The target is an iron-binding zinc finger CDGSH type domain-containing protein from Thermaceae, and the stretch modeled here, which may be one domain of it, reads: MRLRFREKGPYVLDLPEGTPFRWNGEERRLERAKLALCRCGRSREKPFCDGSHKEAGFLAEKGELEVQ
The binder is a nanobody, a single antibody domain that reaches its target mostly through three loops, CDR1, CDR2 and CDR3, and it starts as: QVQLVESGGGLVQAGGSLRLSCAVSGRTDSSSYHGWFRQAPGKEREFVATIRGSDGRALYADSVKGRFTISRDTAKNMVFLQMNSLKIEDTALYYCAVLPPFYYYDYDNPSSYLYWGQGTQVTVSS

The two are predicted to dock like this:
């Protein structure tokens, strides 16, 4: 499993499109091959990224974390 | 199935106004970005305006700020683009698009949007 850290942006999990996940007991499927999580602390839909980092002046370097 | 239907395009004189509408069906999720892109002949599709679903914030391309206003009616699942002070360079095919939640939110990049309408033509004449 790989967690990407976008430069000035969110954490991103790369997962296959259609991957099932459960959020607060509600089942869903990924409509894209990724899931984005808030890193800047400003999302109105935490823990998910909502794009607020673009207006926040958020500074962070890109990176990747690989877990087996 | 998500379907997007644009309407309200047409021929208008420079300095005039038009209001575009986008009806969204097959999706009840209000946290998506709903936005407008346009494509002029011989050019790539470019960002015009979008509404962030999470907070209702309107976001605009610099070329349309102060002239265009995006709004939504969440009860009717519709998005509108009020275009004022139209210029000849605003001539384009205008597309409505949706970027669903839980994904990377590069809201000004057309590659980020999953669902697209067929477009409505706006032609501005002198």
């Amino acid at each position: 499993m790989r967690l990407r850290f976008r430069e000035k942006g969110p954490y991103v999990l790369d997962l296959p499109e259609g991957t099932p996940f459960r959020w607060n007991g509600e089942e869903r499927r990924l409509e894209r091959a990724k899931l984005a999580l808030c890193r800047c602390g400003r999302s109105r839909e935490k823990p998910f990224c909502d794009g607020s980092h673009k207006e926040a002046g958020f500074l962070a370097e890109k990176g990747e974390l690989e877990v087996q | 199935q998500v379907q997007l239907v644009e309407s309200g395009g047409g021929l208008v004189q420079a300095g005039g106004s038009l209001r575009l509408s986008c009806a969204v069906s097959g999706r009840t999720d209000s946290s998506s970005y709903h936005g407008w892109f346009r494509q002029a002949p011989g050019k790539e599709r470019e960002f015009v305006a979008t509404i962030r679903g999470s907070d209702g914030r309107a976001l605009y391309a610099d070329s349309v700020k102060g002239r265009f206003t995006i709004s939504r009616d969440t009860a009717k699942n519709m998005v509108f683009l009020q275009m004022n002070s139209l210029k000849i360079e605003d001539t384009a095919l205008y597309y409505c698009a949706v970027l669903p939640p839980f994904y990377y939110y590069d809201y000004d990049n057309p590659s980020s949007y999953l669902y697209w309408g067929q477009g409505t033509q706006v032609t501005v004449s002198s």

Residues are numbered straight along each chain, not by an antibody scheme. Every structure and every binding outcome described here is a prediction computed from modeled complexes of the two proteins; nothing has been measured.

What does the site offer a binder? In the starting model, three kinds of surface lie close together. Target residues E45, D50 and E55 are acidic, and they face CDR1 and CDR2, where binder residues S31, Y33, R52 and S54 meet them. Target residues F21 and F48 are greasy, and F102 of the binder's CDR3 rests on them. Target residues R6, R32, K34 and K54 are basic, and the rest of CDR3 runs among them. Keep those three surfaces in mind and try to answer each question before reading on.

Take D55→E in CDR2. Is the candidate's binding stronger or weaker than the working design's? Weaker, by prediction, so D55 stays. In the working design D55 packs against the target's R44. Glutamate carries the same negative charge on a longer side chain, and the model gives it no dependable placement. Since the charge is unchanged, the extra length is the likelier problem.

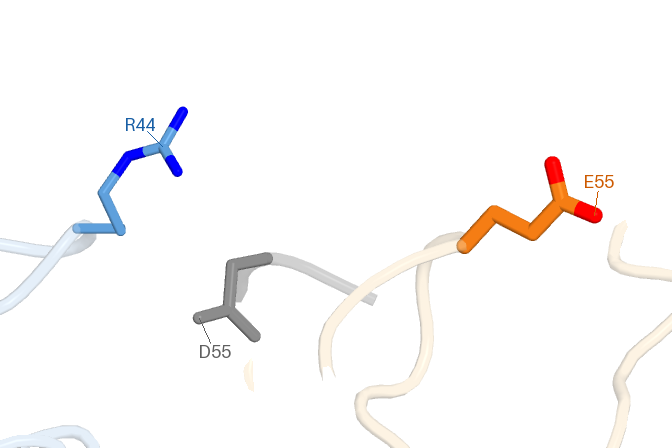
D55→E, with the variant laid onto the earlier design's pose: old side chain gray, new one orange, target residue R44 blue. In every panel, a dashed line is a polar contact in that particular model; some don't hold up in repeat predictions, and the text doesn't count them.

Now three replacements at once: Y33→D in CDR1, R52→L in CDR2 and Y107→W in CDR3. Is it true that they leave binding unaffected? No, binding is predicted to drop, and the working design stands. Y33 hydrogen-bonds to the backbone of the target's D50, R52 does the same at D50 and G51 and forms a salt bridge with E55, and Y107 packs on K54 and hydrogen-bonds to E55. None of the newcomers settles into a trustworthy position. Leucine cannot pair with an acid as arginine does, which may be part of the loss, but the trio can't be untangled.

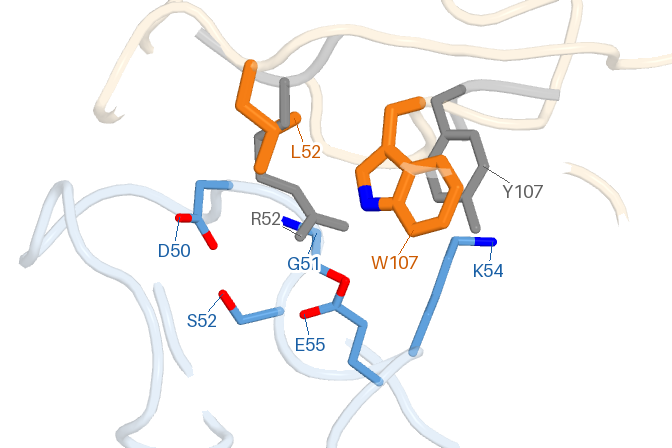
Close-up of Y107→W and R52→L beside target residues D50, G51, S52, K54 and E55.

Would a candidate with D108→F, in CDR3, be preferred over the working design? No, the working design is predicted to bind better, and it is kept. D108 only grazes the target's K54, yet it is an acid beside a base. Phenylalanine brings bulk and no charge, and its contacts cannot be read with confidence. Losing a favorable charge near K54 is a plausible reason.

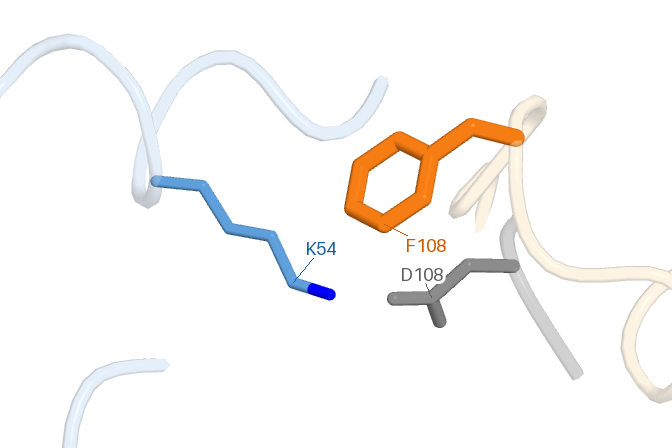
Close-up of D108→F beside target residue K54.

Consider S111→E, also in CDR3. Stronger or weaker? Neither; the two are predicted to bind about equally, and the working design carries on with S111. The contact here is a hydrogen bond from the binder's own backbone at position 111 to the target's R32, and it is present before and after. Because the side chain isn't what makes that bond, changing it probably matters little.

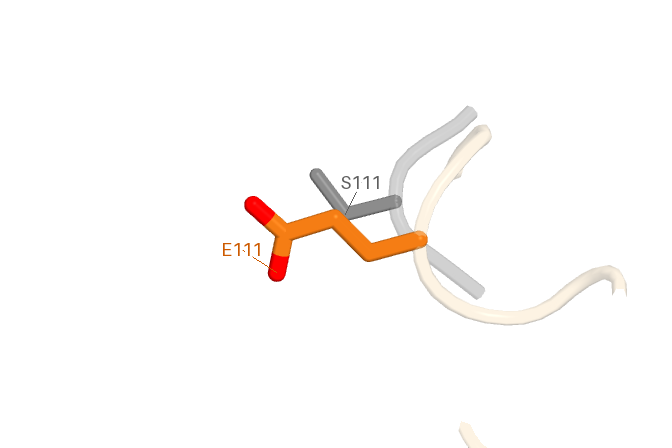
Close-up of S111→E, where no target residue is close enough to be drawn.

One position along, does S112→R leave binding unaffected? No, a drop is predicted, and S112 remains. Here too the backbone hydrogen-bonds to R32 in the working design, but the arginine variant has no reliable pose. This part of the target is basic, with R32 and K34 close by, so another positive charge is probably unwelcome.

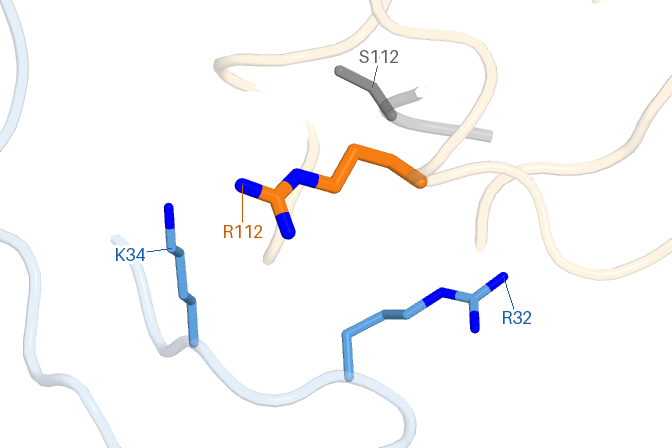
Close-up of S112→R beside target residues R32 and K34.

Back to CDR2 with D55→N. Would this candidate be the better choice? No, the working design is again expected to bind better, and D55 is retained. Asparagine is nearly the same size as aspartate but has no charge, and the packing on R44 can no longer be seen reliably. A negative charge facing the target's arginine seems to be worth keeping.

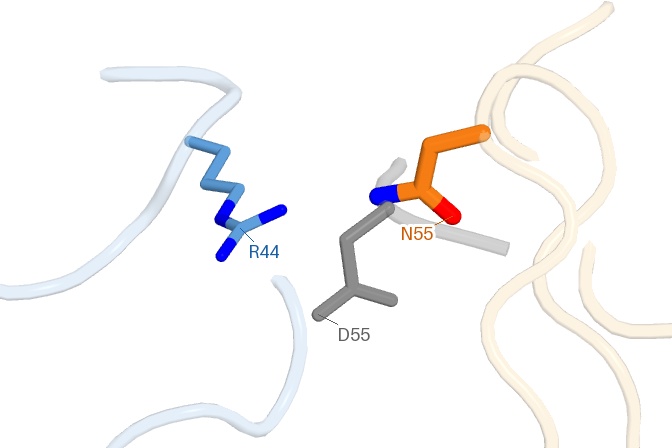
Close-up of D55→N beside target residue R44.

What of R52→I, made alone? Is binding stronger or weaker? Weaker, the prediction says, and R52 stays in the working design. Isoleucine can offer neither the salt bridge to the target's E55 nor the side-chain hydrogen bonds to the backbone of D50 and G51, and no firm pose replaces them. The loss of a positive charge in an acidic corner is the simplest explanation.

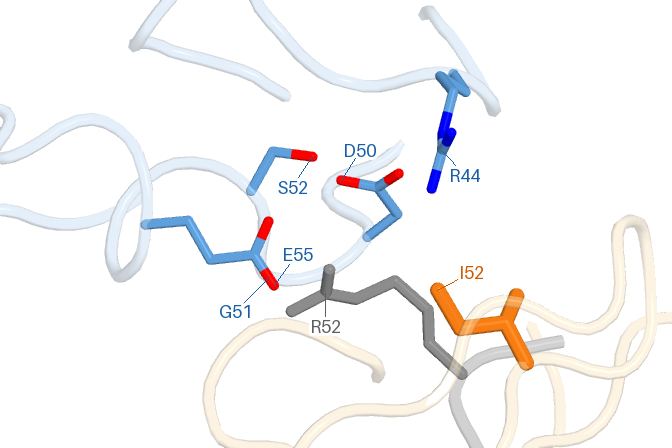
Close-up of R52→I beside target residues R44, D50, G51, S52 and E55.

Next, P101→L, near the start of CDR3. Does it leave binding unaffected? No, binding is predicted to rise, and L101 joins the working design. P101 had no lasting contact with the target, whereas L101 packs on W23, E45 and F48. Nearby, F102 adds packing on L35, and R27 forms a salt bridge with E26. The tyrosines shift too: Y104 trades K34 for C49, while Y105 lets go of C49. A greasy side chain placed against W23 and F48 probably accounts for much of the gain.

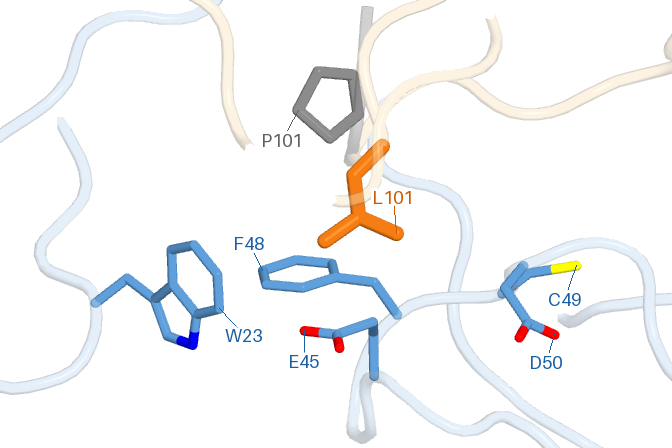
Close-up of P101→L beside target residues W23, E45, F48, C49 and D50.

With L101 in place, would D106→W in CDR3 be preferred? No, the working design is predicted to be the stronger binder, and D106 is kept. D106 now forms salt bridges with both R6 and K54 of the target. Tryptophan is large and uncharged, so it cannot replace either one, and its own contacts are unclear. The missing negative charge is the likely cause.

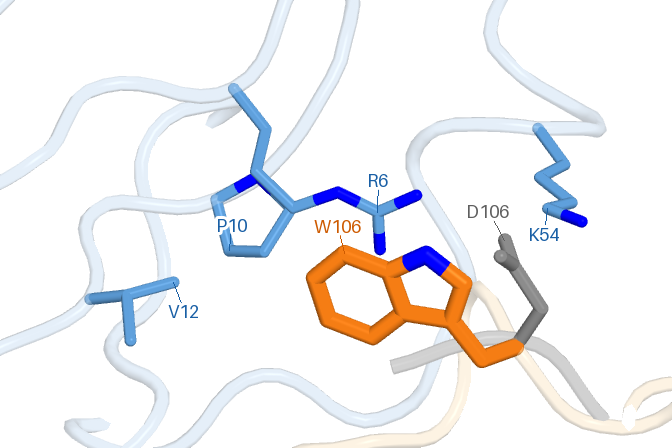
D106→W, with the variant laid onto the earlier design's pose, beside target residues R6, P10, V12 and K54.

Here four replacements arrive together: Y33→Q, R52→H, Y103→E and L114→M. Stronger or weaker? Weaker, by prediction, and none of them is carried forward. Y33 and R52 were holding the target's D50 and E55; Y103 was packing on L30, E31, R32 and K34, with a hydrogen bond to the backbone of E31; L114 was packing on E31 and R32. The model is unsure where any of the four new side chains goes. Y103→E does set an acid next to the acidic E31, a possible source of repulsion, but no single replacement can be blamed.

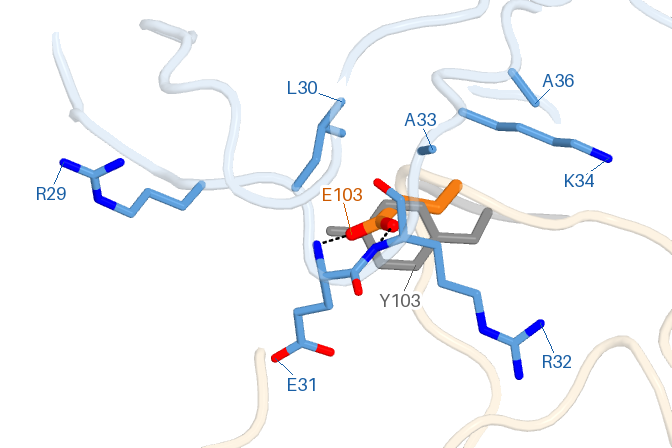
Close-up of Y103→E beside target residues R29, L30, E31, R32, A33, K34 and A36.

Another group of four: S31→N, R52→N, F102→M and L114→K. Is binding unaffected? No, it is predicted to drop by a large margin, and the working design is unchanged. F102 has the most to lose, since it packs on F21, W23, R28, L35 and F48 while its backbone bonds to that of A36. S31 touches E45, R52 pairs with E55, and L114 lies on E31 and R32. All of these contacts become uncertain. Methionine is greasy but not aromatic, which may suit the pocket less well, though the damage is shared among four changes.

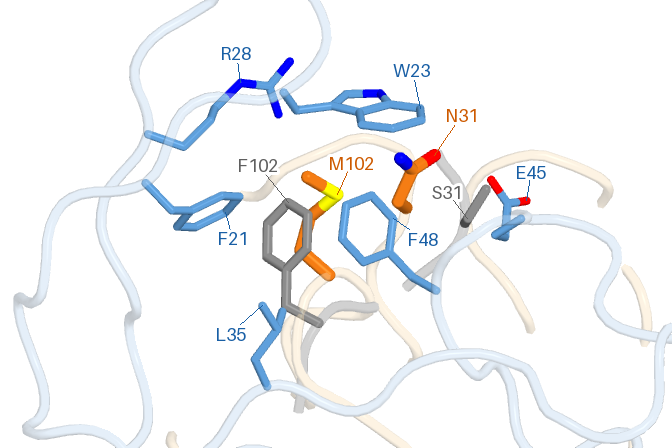
Close-up of F102→M and S31→N beside target residues F21, W23, R28, L35, E45 and F48.

Suppose Y33→H is made by itself. Would this candidate engage the target better? No, the working design is predicted to bind better, so Y33 stays. Y33 packs on the target's D50 and hydrogen-bonds to its backbone. Histidine is also a ring that can hydrogen-bond, and with no clear pose for it, the contacts don't say why it does worse.

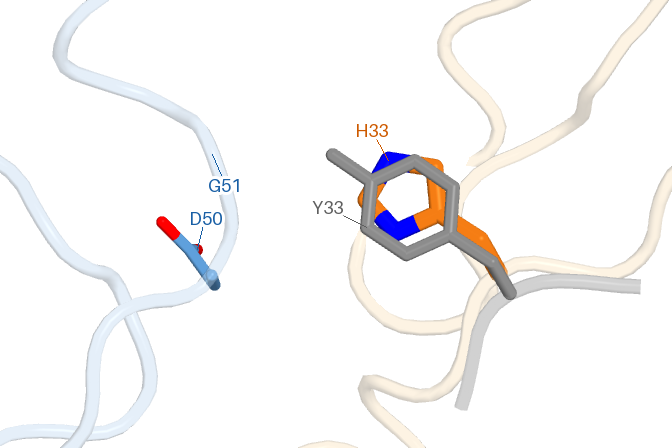
Close-up of Y33→H beside target residues D50 and G51.

Now S30→K, P100→L, L101→P and S112→D together. Is the result stronger or weaker? Weaker, according to the prediction, and the working design keeps its own residues at all four positions. S30 and P100 had no steady contact to lose, and S112 offered its backbone bond to R32. L101→P is easier to interpret: it takes away the leucine that packs on W23, E45 and F48, the reverse of a replacement that helped when made alone. That probably contributes, but the other three haven't been separated from it.

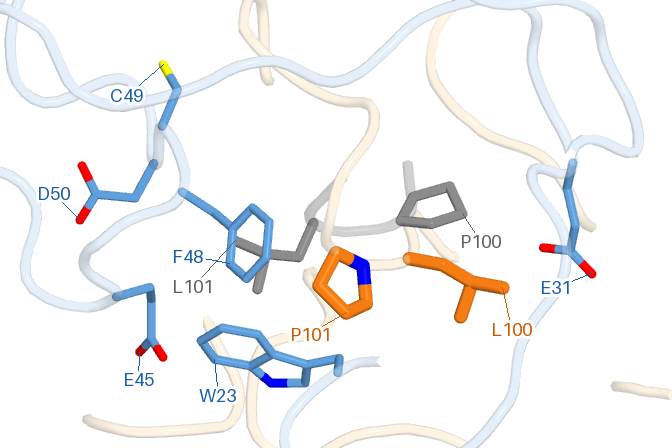
Close-up of L101→P and P100→L beside target residues W23, E31, E45, F48, C49 and D50.

Consider three neighbors in CDR3: Y104→V, Y105→E and S111→E. Do they leave binding unaffected? No, it is predicted to rise, and all three enter the working design. V104 still packs on C49 and now on D50, giving up the tyrosine's contacts with G51 and H53. Y105 had packed on R6, with a backbone hydrogen bond to it. E105 instead forms salt bridges with R6 and K34, packs on P10, V12 and K34, and bonds through its backbone to H53. E111 keeps the backbone bond to R32, and D108 gains a salt bridge with K54. An acid among basic residues is the most visible improvement, though Y105→E was never tried alone.

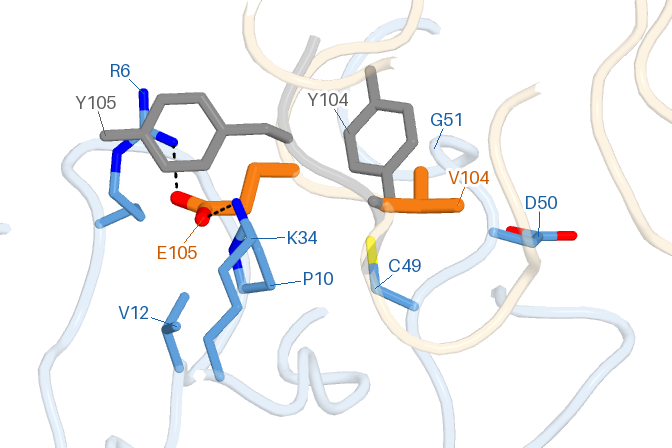
Close-up of Y104→V and Y105→E beside target residues R6, P10, V12, K34, C49, D50 and G51.

In CDR1, would S30→H be preferred over the working design? Yes, it is predicted to bind better, and H30 is carried forward. S30 touched nothing steadily, while H30 packs on W23 and R28. There is a cost: S31 loses its hydrogen bond and packing on E45, and D29 comes near E26, which has the same charge. An aromatic ring against the target's tryptophan seems to outweigh both.

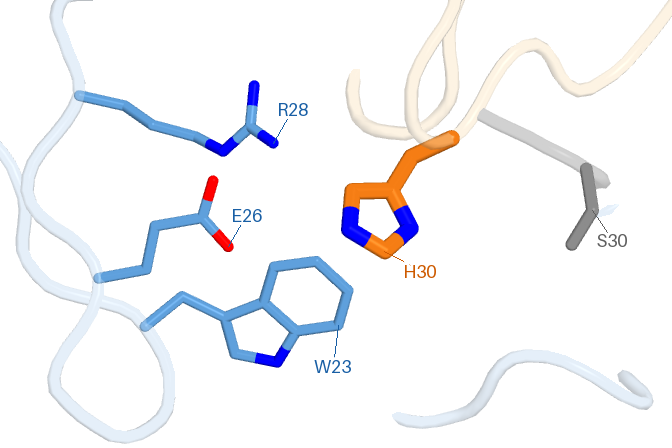
S30→H, with the old binder laid onto the new pose, beside target residues W23, E26 and R28.

Y33→H returns, this time with H30 and E105 present. Stronger or weaker? Neither; binding is predicted to be about the same, and Y33 remains for now. H33 reproduces both of the tyrosine's contacts with D50. Around it, S31 regains E45, S54 packs on D50, and two like-charge pairs move apart, but H30 leaves W23. These gains and losses may roughly cancel.

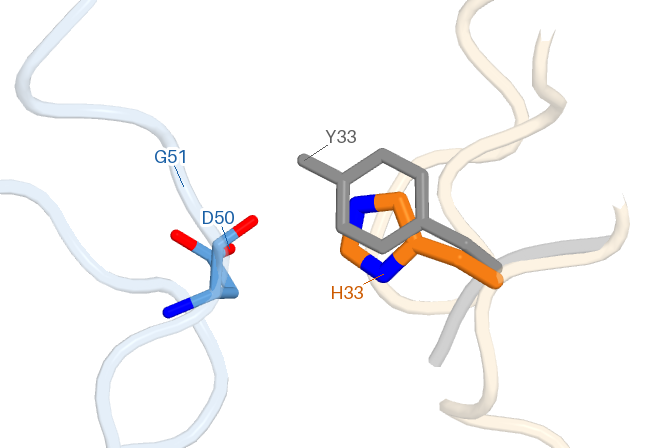
Close-up of Y33→H beside target residues D50 and G51.

And with S31→L, Y33→H, P110→D and S112→D combined, is binding unaffected? No, it is predicted to rise, and all four are adopted. L31 and D110 have no steady contact with the target, and H33 now only brushes D50. D112 is different: it forms a salt bridge with K34, where S112 had scarcely met R32. Elsewhere, E105 adds a salt bridge with R4, Y103 a backbone hydrogen bond to K34, and Y107 packing on G51, while L101 leaves W23 and Y103 leaves L30. The new acid beside a lysine is a likely contributor, but it has not been isolated.

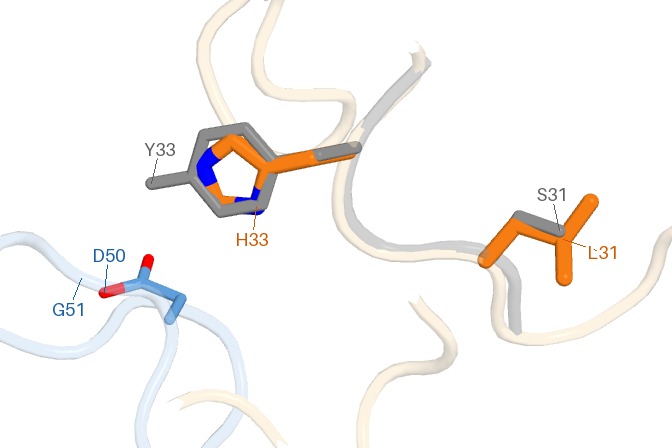
Close-up of Y33→H and S31→L beside target residues D50 and G51.

That candidate is the overall best, predicted to bind far better than the starting design, with moderate confidence in its modeled interface. It differs from the start by S30→H, S31→L, Y33→H, P101→L, Y104→V, Y105→E, P110→D, S111→E and S112→D, and its sequence is: QVQLVESGGGLVQAGGSLRLSCAVSGRTDHLSHHGWFRQAPGKEREFVATIRGSDGRALYADSVKGRFTISRDTAKNMVFLQMNSLKIEDTALYYCAVLPLFYVEDYDNDEDYLYWGQGTQVTVSS

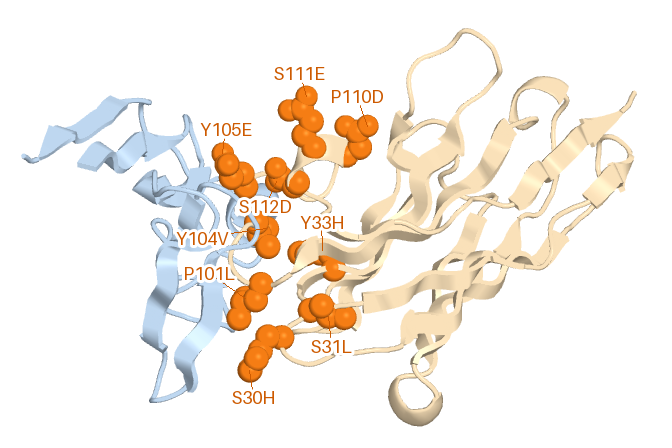
The whole final complex, target pale blue and binder pale orange, with the side chains that differ from the start shown as orange spheres.

So what does this target want from a binder? The predictions favor matching each surface with its complement. Against the acidic side, position 52 calls for arginine: isoleucine alone was predicted to be worse, and leucine, histidine and asparagine each appeared in groups that lost. Beside it, position 55 favors aspartate specifically, since both a longer acid and an uncharged look-alike fell short.

Against the basic side, CDR3 should carry acids. D106 and D108 each did worse when swapped for a large uncharged ring, and E105 came in with a winning group. Position 112 should avoid arginine; aspartate there appeared in one losing group and one winning group, so it is promising but unproven.

The greasy patch around F21, W23, L35 and F48 favors leucine at 101, which helped on its own, and phenylalanine at 102, whose only replacement came in a group that failed badly. Histidine at 30 is also favored for reaching W23, even though that contact comes and goes between models.

Some positions are more forgiving. Position 111 takes serine or glutamate, because its backbone does the bonding. Position 33 depends on its surroundings: histidine was predicted to be worse in one design, equal in another, and part of a gain in a third. Y103, Y107 and L114 make many contacts but were changed only in groups, so keeping them is prudent rather than proven. Above all, avoid putting positive charge near R32 and K34, or giving up the charges that pair with E55, R6 and K54. Whether any of these designs binds in reality is still unknown.